A phenylalanine sits partway along a helix of this target, a histidine kinase domain-containing protein from Cyanophyceae. Beside that helix lies a beta sheet, and together they form the site considered here.

Target sequence: MYRLHQSGYCKRTHLICEISGTPYALPPETENILLRIGQEAFTNAIKYARANEIRIDLVYESTLCSLRVKDNGQGFEANDTTLKQGFGLLGMTKRAKRIGGKLSIQSHLGQGTEIIVSVHREMTV

Starting binder, a 91-residue minibinder: MEINIRIRIKGVMKLTVELDDKNNKLIVTELTVKDEETKKAIKKAIKFGWDLKFPPILEKFGDNYVMELSYTKDEEEGITDINIKISPKKQ

Predicted structure:
């Protein structure tokens, strides 16, 4: 148990990480790849979004496990050039496909960025 | 930067965690659950939430942070919300 100690005036980015549902086991490679995708999406948000809030949600549903990384930052308009320019989106998409999952992204200027990767509970290949 | 980790996992009756500052790990030192078949998965989910933020966040804070742990308890469900708040220390 850790003690609270909080005071003062600082610029803050709020990170909210939420885990919900009833966790179940996924193959170790699947869990590792989800972690890597989440870390890359989070790093993009820290480096580029200029957000004051970054939210990470890991949701265990009965047959689907989803990881969402959302920021309220500057966003971008999705296109092929943006995908090639170092957000790592192609790499994240390839990693998601490797574990039988699906990655989606929504981003618009002024509306932040949302990345969702989902895997089925029964994908053990 | 202020970090809030919320864990809303049903079936956790008791949870104690420690931060291993030397190895930058969150250690689950006590976990009691309603259904023992879910215990391993619950431990992994808690660790997953911690590991998502570890390299960028702890690198930025170094050794200068304060951690706060709080719980929401329900008579029937046990612990329904676990909150871990990490914030920088003041000079």
């Amino acid at each position: 148990m850790y003690r609270l100690h909080q005071s003062g005036y600082c610029k803050r980015t709020h990170l909210i990480c939420e885990i919900s549902g009833t966790p179940y086991a996924l193959p170790p490679e699947t869990e590792n790849i989800l972690l890597r995708i989440g870390q890359e999406a989070f790093t993009n948000a820290i480096k580029y979004a200029r957000a004051n809030e970054i939210r990470i949600d890991l949701v265990y549903e009965s047959t689907l496990c989803s990881l969402r990384v959302k920021d309220n930052g500057q966003g971008f308009e999705a296109n092929d050039t943006t995908l090639k320019q170092g957000f790592g989106l192609l790499g994240m998409t390839k990693r998601a496909k490797r574990i039988g999952g699906k990655l989606s992204i929504q981003s618009h200027l002024g509306q932040g960025t949302e990345i969702i990767v989902s895997v089925h509970r029964e994908m053990t290949v | 930067m202020e970090i809030n980790i919320r864990i809303r996992i049903k079936g956790v009756m008791k949870l104690t965690v420690e931060l291993d500052d030397k190895n930058n790990k969150l250690i689950v030192t006590e976990l009691t659950v309603k259904d023992e078949e879910t215990k391993k998965a619950i431990k992994k989910a808690i660790k997953f939430g911690w590991d998502l933020k570890f390299p960028p966040i702890l690198e930025k804070f170094g050794d200068n942070y304060v951690m706060e742990l709080s719980y929401t308890k329900d008579e029937e469900e046990g612990i329904t919300d676990i909150n871990i708040k990490i914030s920088p220390k003041k000079q």

All structures and outcomes below come from a prediction model rather than measurement, so real binding may differ. Each trial makes one or more swaps in the parent, the best binder so far, and is judged against it. Swaps always refer to binder residues. At the outset, the model cannot place the binder on the target with confidence.

Problem: What do I7V in the first strand and F48Y in the first helix do together?

Solution: The pair ranks worse and is dropped. Neither parent nor variant has a reliable placement, so contacts cannot explain the difference.

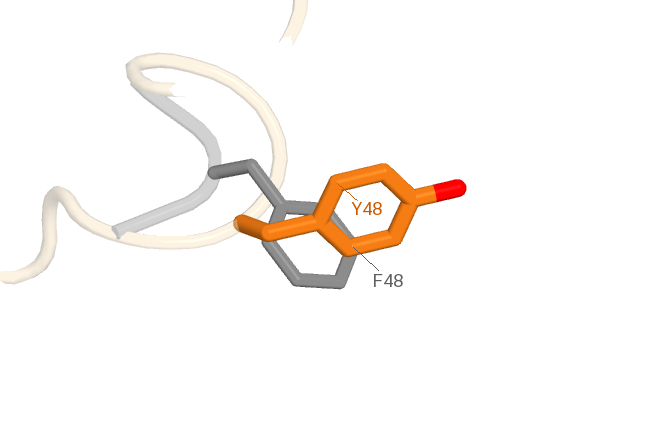
F48Y in an overlay with no target residue near enough to draw; close-ups show old side chains in gray, new ones in orange and target residues in blue. Only one of the repeated predictions is pictured each time, with dashes for its possible hydrogen bonds; the text goes by what most predictions agree on, which may be fewer bonds.

Problem: How does E68F, in the fourth strand, compare with the parent?

Solution: It ranks about the same and is not kept. The new aromatic ring finds no lasting partner on the target.

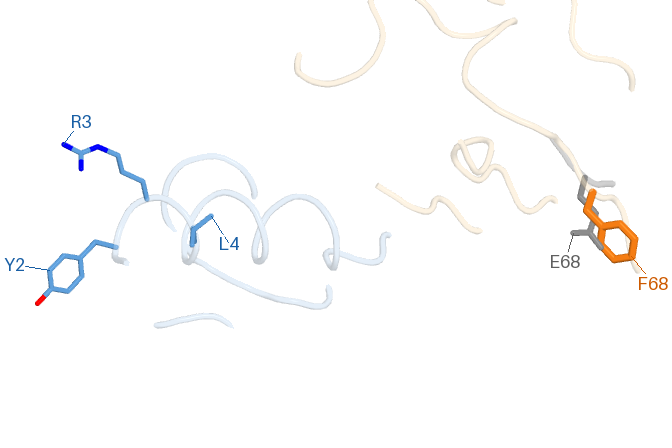
E68F with target Y2, R3 and L4.

Problem: What follows from E2K in the first strand, L52H in the first helix and S87H in the fifth strand?

Solution: The set is computed to be unfavorable and is discarded. The binder's position remains uncertain, leaving no contacts to account for the decline.

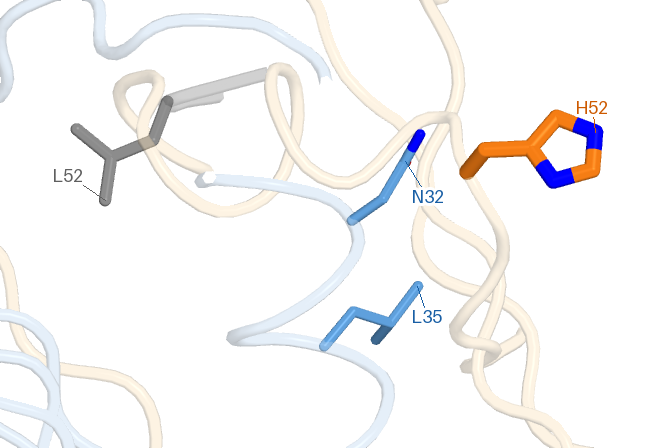
L52H, overlaid, with target N32 and L35.

Problem: What happens with P56Q in the first helix?

Solution: This swap is predicted to improve binding, and the variant becomes the parent. The binder now has a credible placement, with Q56 resting against target F42 and hydrogen bonding to target T43. Proline lacks the backbone NH that a helix uses for hydrogen bonding, so glutamine may both regularize the helix and supply a useful polar side chain.

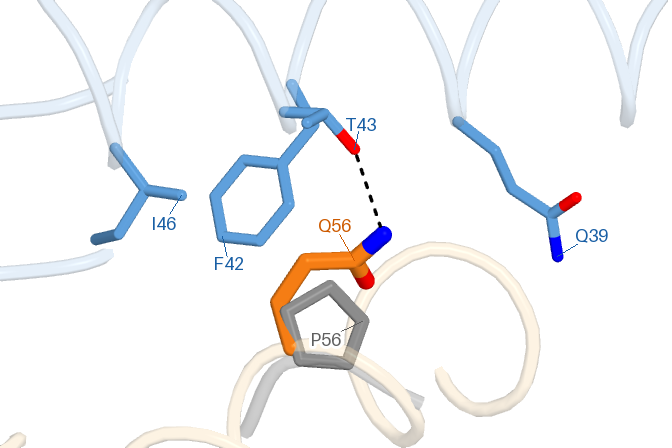
P56Q with target Q39, F42, T43 and I46.

Problem: How does the first strand respond to I5M, I7E and I9T?

Solution: The variant ranks far worse and is rejected. In the parent, I5 grazes target L15, while I7 and I9 lie against target I19; after the swaps, the placement is no longer reliable. Putting charged and polar groups beside a hydrophobic residue is a plausible cause, though the swaps are not tested separately.

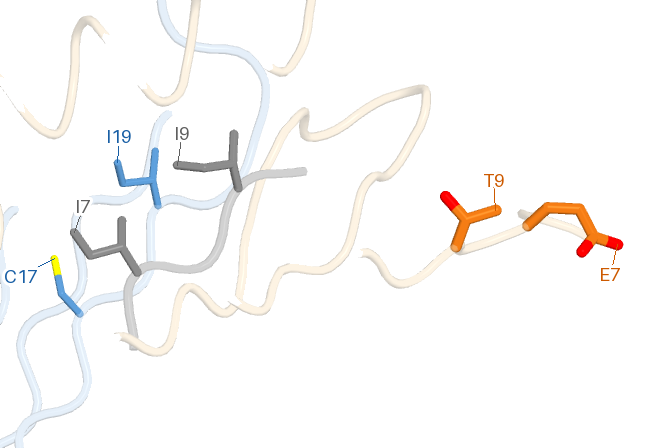
I7E and I9T, overlaid, with target C17 and I19.

Problem: What is the effect of I3K with R6Y, both in the first strand?

Solution: Together they are predicted to impair binding severely, so the parent stays. Binder I3 leans on target L15, and binder R6 lies near the like-charged target R55. The variant has no dependable placement. Lysine may suit the leucine neighbor poorly, and any relief from removing the arginine's charge does not rescue the pair.

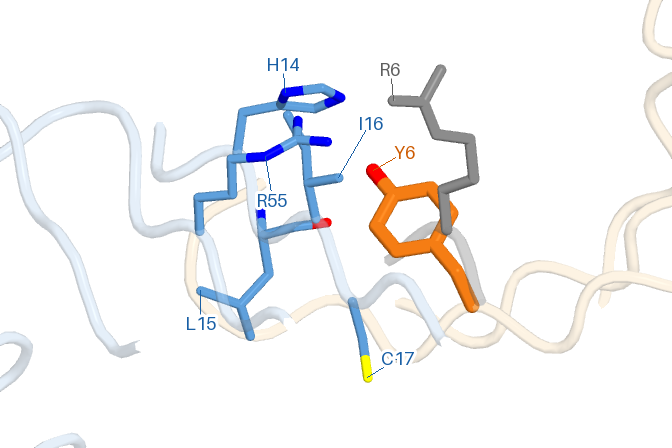
R6Y, overlaid, with target H14, L15, I16, C17 and R55.

Problem: Does T38I, in the first helix, change the ranking?

Solution: It is computed to be roughly neutral and is left behind. Threonine only brushes target T22 and P23, whereas isoleucine settles against T22. Binder E2 also gains a backbone hydrogen bond to target T13, but these additions bring no clear benefit.

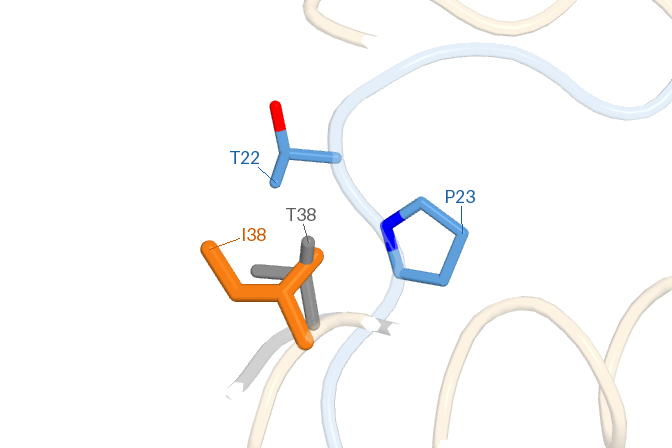
T38I with target T22 and P23.

Problem: What does R8P do in the first strand?

Solution: It is expected to hurt greatly and is discarded. R8 lies against target E18 and makes a backbone hydrogen bond with target I19, as paired beta strands do. With proline, the model cannot settle on a placement. Its missing NH and constrained backbone probably disrupt the pairing.

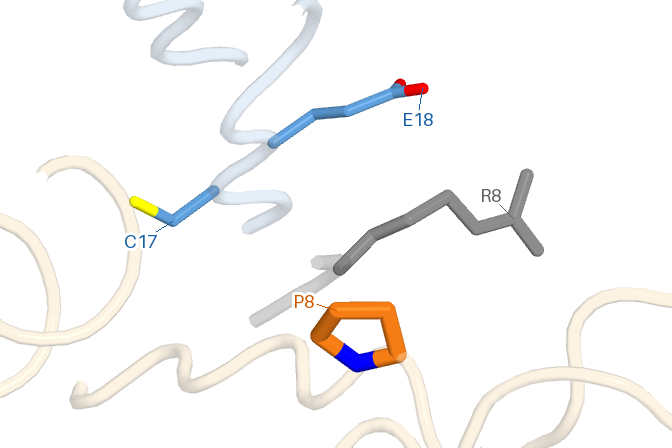
R8P, overlaid, with target C17 and E18.

Problem: How do I3V and R8Y fare in that same strand?

Solution: The combination ranks far worse and is not adopted. The parent's contacts, I3 with target L15 and R8 with target E18 and I19, give way to an uncertain placement. Tyrosine can make normal backbone hydrogen bonds, so the proline explanation does not carry over. Its bulk, the shorter valine or both may be responsible.

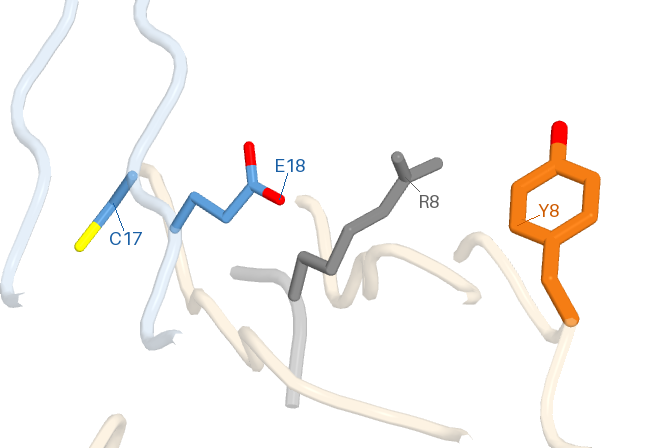
R8Y, overlaid, with target C17 and E18.

Problem: What comes of E2T and I5V in the first strand, plus A45Y in the first helix?

Solution: These swaps are computed to be strongly unfavorable and are dropped. Binder E2 only skims target K11 and T13, and I5 skims target L15, but A45 nestles among target I19, P23 and Y60. The variant loses its reliable placement. A tyrosine may be too large for the alanine's space, although the other swaps could contribute.

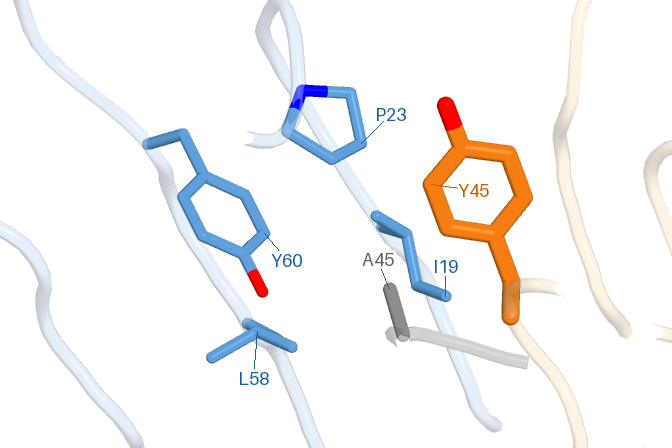
A45Y with target I19, P23, L58 and Y60.

Problem: What about R6G alone, in the first strand?

Solution: It ranks far worse, and the parent is unchanged. The swap removes the positive charge near target R55, yet the placement becomes uncertain. Glycine is flexible and a poor strand former, so a loosened strand may cost more than the charge relief gains.

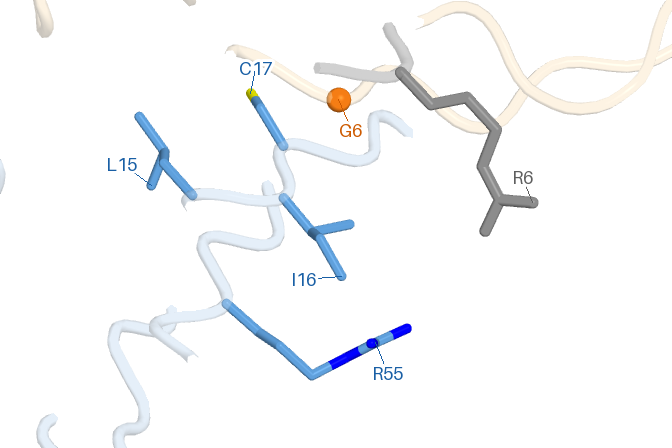
R6G with target L15, I16, C17 and R55.

Problem: What is the result of K53I in the first helix?

Solution: Binding is predicted to improve greatly, making this the new parent. Lysine lies against target F42 and I56; isoleucine keeps F42 and contacts target L15 instead of I56. A hydrocarbon side chain probably suits this greasy patch better than a charged one. Nearby, binder E2 gains a salt bridge to target R12, and binder E2 and N4 gain backbone hydrogen bonds with target T13.

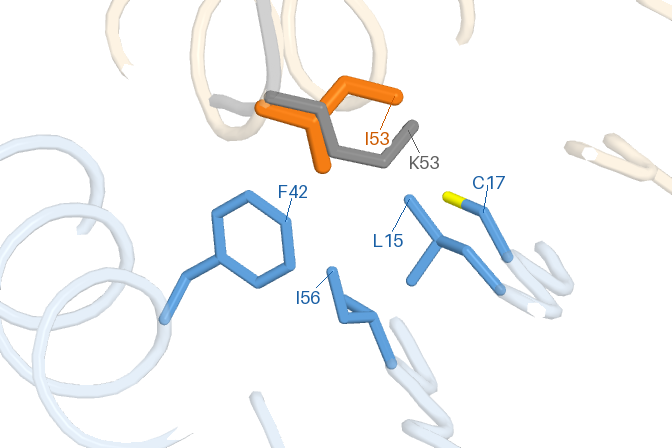
K53I with target L15, C17, F42 and I56.

Problem: How do K44Y and E59D, both in the first helix, affect the design?

Solution: They are expected to hurt and are not kept. K44 forms a salt bridge with target E31, and E59 forms one with target K47. Neither replacement holds a steady contact, presumably because tyrosine lacks the charge and aspartate the reach. Also lost are binder E2's bridge to target R12, L52's packing on target Q39 and K60's on target I46. The cost cannot be assigned to either swap alone.

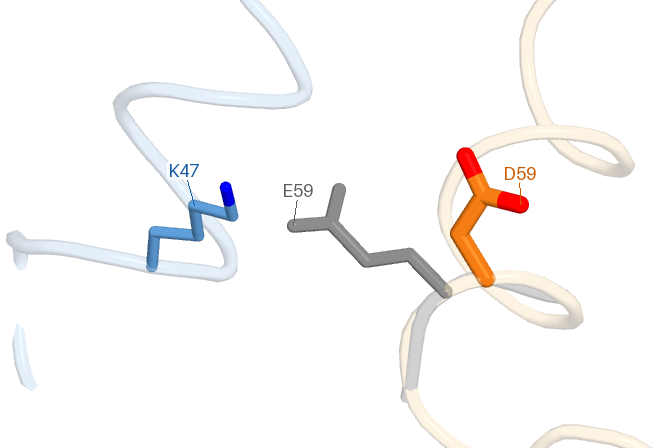
E59D with target K47.

Problem: What do N4D and R8V in the first strand, with M13K in a loop, produce?

Solution: This trio ranks better and is carried forward. D4 retains asparagine's backbone hydrogen bonds to target T13 and L15, while adding packing on target R12 and H14 and a salt bridge to R12. V8 preserves arginine's backbone bonds to target C17 and I19 and its packing on target E18, so arginine is not required there. Binder position 13 has no steady contact before or after.

Elsewhere, binder K10 gains a backbone bond to target I19, T38 leaves target T22, and K85 comes near the like-charged target R12. The new charge pair and longer strand pairing may explain the gain, but credit belongs to the set.

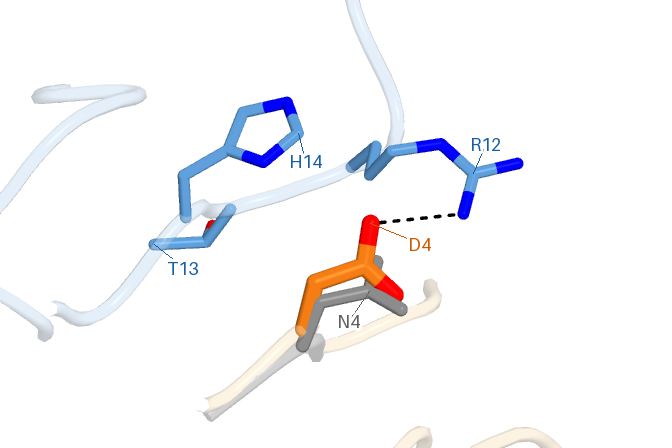
N4D with target R12, T13 and H14.

Problem: How does I3V, in the first strand, perform by itself?

Solution: The swap is computed to be unfavorable and is set aside. Isoleucine only grazes target T13 and I46, whereas valine packs against target L15. Binder M1 gains contact with target T13, and R6 a salt bridge to target E18. However, binder E2 loses its backbone bond to target K11 and its bridge to target R12, and D4 stops packing on R12. Those losses appear to outweigh the gains.

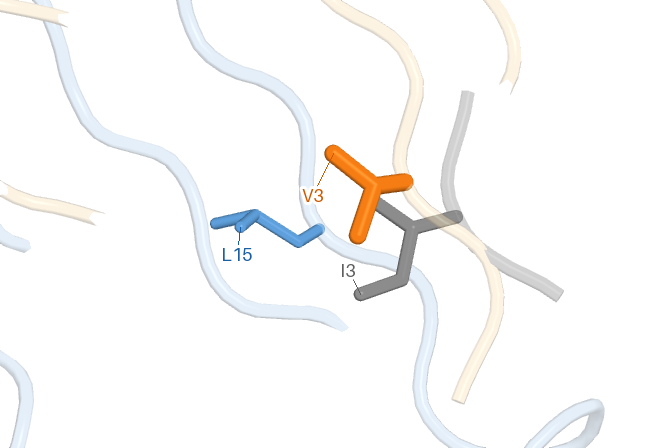
I3V, overlaid, with target L15.

Problem: What does I9L do in the first strand?

Solution: It is predicted to impair binding, and the parent stands. Both side chains touch target I19, but binder K10 loses its backbone bond to that residue and D4 its packing on target R12. Leucine lacks isoleucine's branch next to the backbone and may support the strand less well.

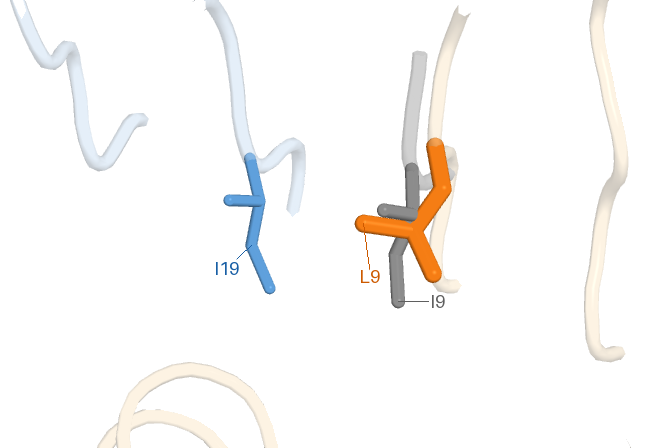
I9L with target I19.

Problem: What happens when I9V in the first strand accompanies L19I in the second?

Solution: The pair is expected to help and forms the next parent. V9 maintains the packing on target I19, while binder position 19 has no steady target contact with either side chain. Binder K10 gains packing on target S20 but loses a salt bridge to target E18, and A41 loses contact with target Y24. This mixed exchange does not clearly explain the gain. Both new residues favor strands, which may steady the binder's sheet.

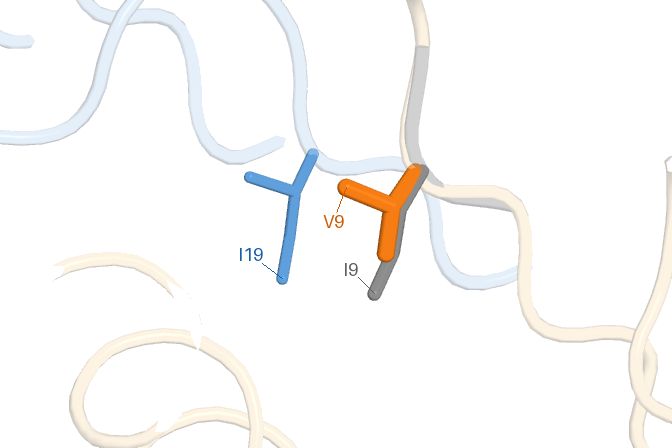
I9V with target I19.

Problem: How do N24K in the third strand and I42V and G49I in the first helix compare with the parent?

Solution: Together they rank better and are retained. Glycine 49 has no steady target contact, but isoleucine reaches target C17, I19 and L58. V42 keeps isoleucine's contact with target P23, and binder position 24 stays without a lasting partner. Binder L52 gains packing on target L35 and I57 on target F42, while E59 loses its bridge to target K47. Filling a hydrophobic gap at position 49 is a likely contributor, though that swap is not isolated.

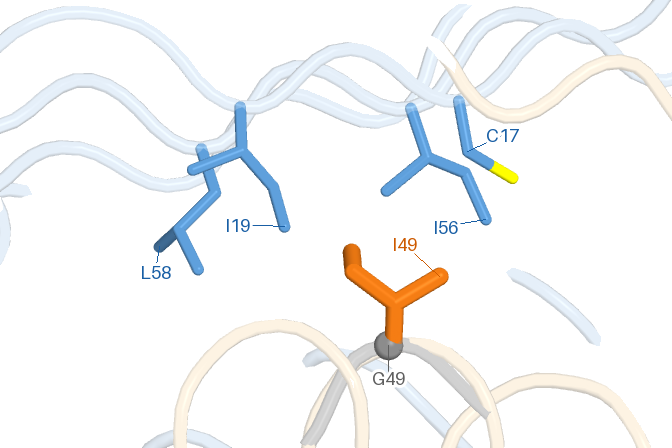
G49I with target C17, I19, I56 and L58.

Problem: What is the effect of K34Q, in a loop?

Solution: The ranking is essentially unchanged, and the swap is not adopted. Lysine just brushes target T22 and glutamine makes no steady contact, so little seems to be at stake.

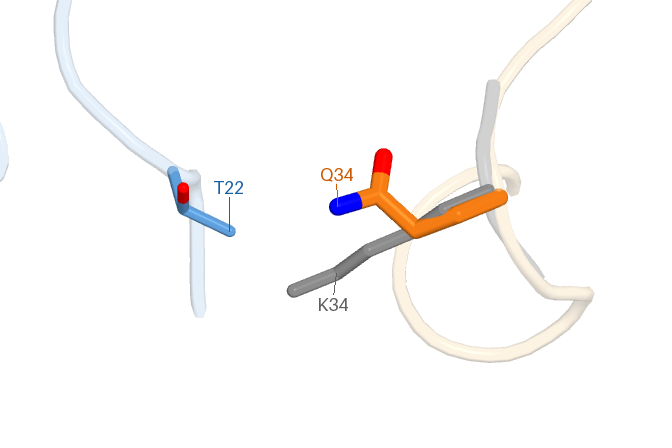
K34Q with target T22.

The best design overall is the parent established by N24K, I42V and G49I, which also carries P56Q, K53I, N4D, R8V, M13K, I9V and L19I. It ranks far better than the start, and its interface is predicted with confidence.

Final binder: MEIDIRIVVKGVKKLTVEIDDKNKKLIVTELTVKDEETKKAVKKAIKFIWDLIFPQILEKFGDNYVMELSYTKDEEEGITDINIKISPKKQ

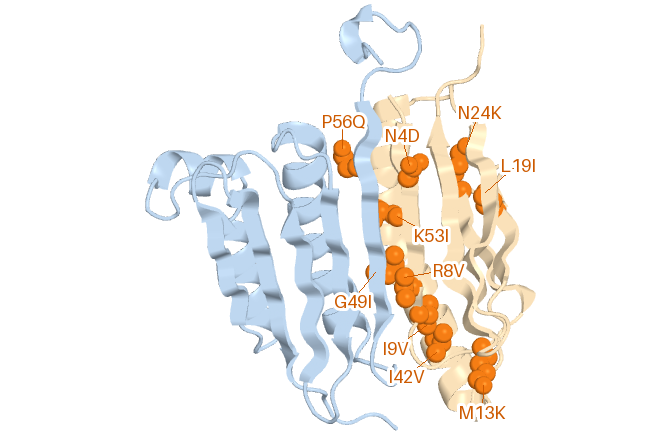
The whole final complex, with the target in pale blue, the binder in pale orange and side chains that differ from the start as orange spheres.

For this target, the predictions favor a strand that extends its sheet, alongside a helix that covers its hydrophobic surface. Binder positions 2, 4, 6, 8 and 10 pair through their backbones with target K11 to I19. Acidic side chains at 2 and 4 complement target R12, and K10 meets target E18 in the final model. Branched hydrophobic residues at 5 and 9 cover target L15 and I19, and isoleucine is preferred over valine at 3.

On the helix, the predictions favor hydrophobic F48, I49, L52, I53 and I57 against the surface formed by target L15, C17, I19, L34, L35, F42, I56, L58 and L67. Small side chains at binder 41 and 45 fit beside target P23. Toward the rim, binder K44 pairs with target E31, and Q56 lies against target F42, T43, I46 and K47.

The predictions argue against proline or glycine in the pairing strand, leucine at binder 9, lysine at 53 and proline at 56. With less certainty, because those swaps come in groups, they also disfavor polar residues facing target L15 and I19 and a bulky side chain at binder 45.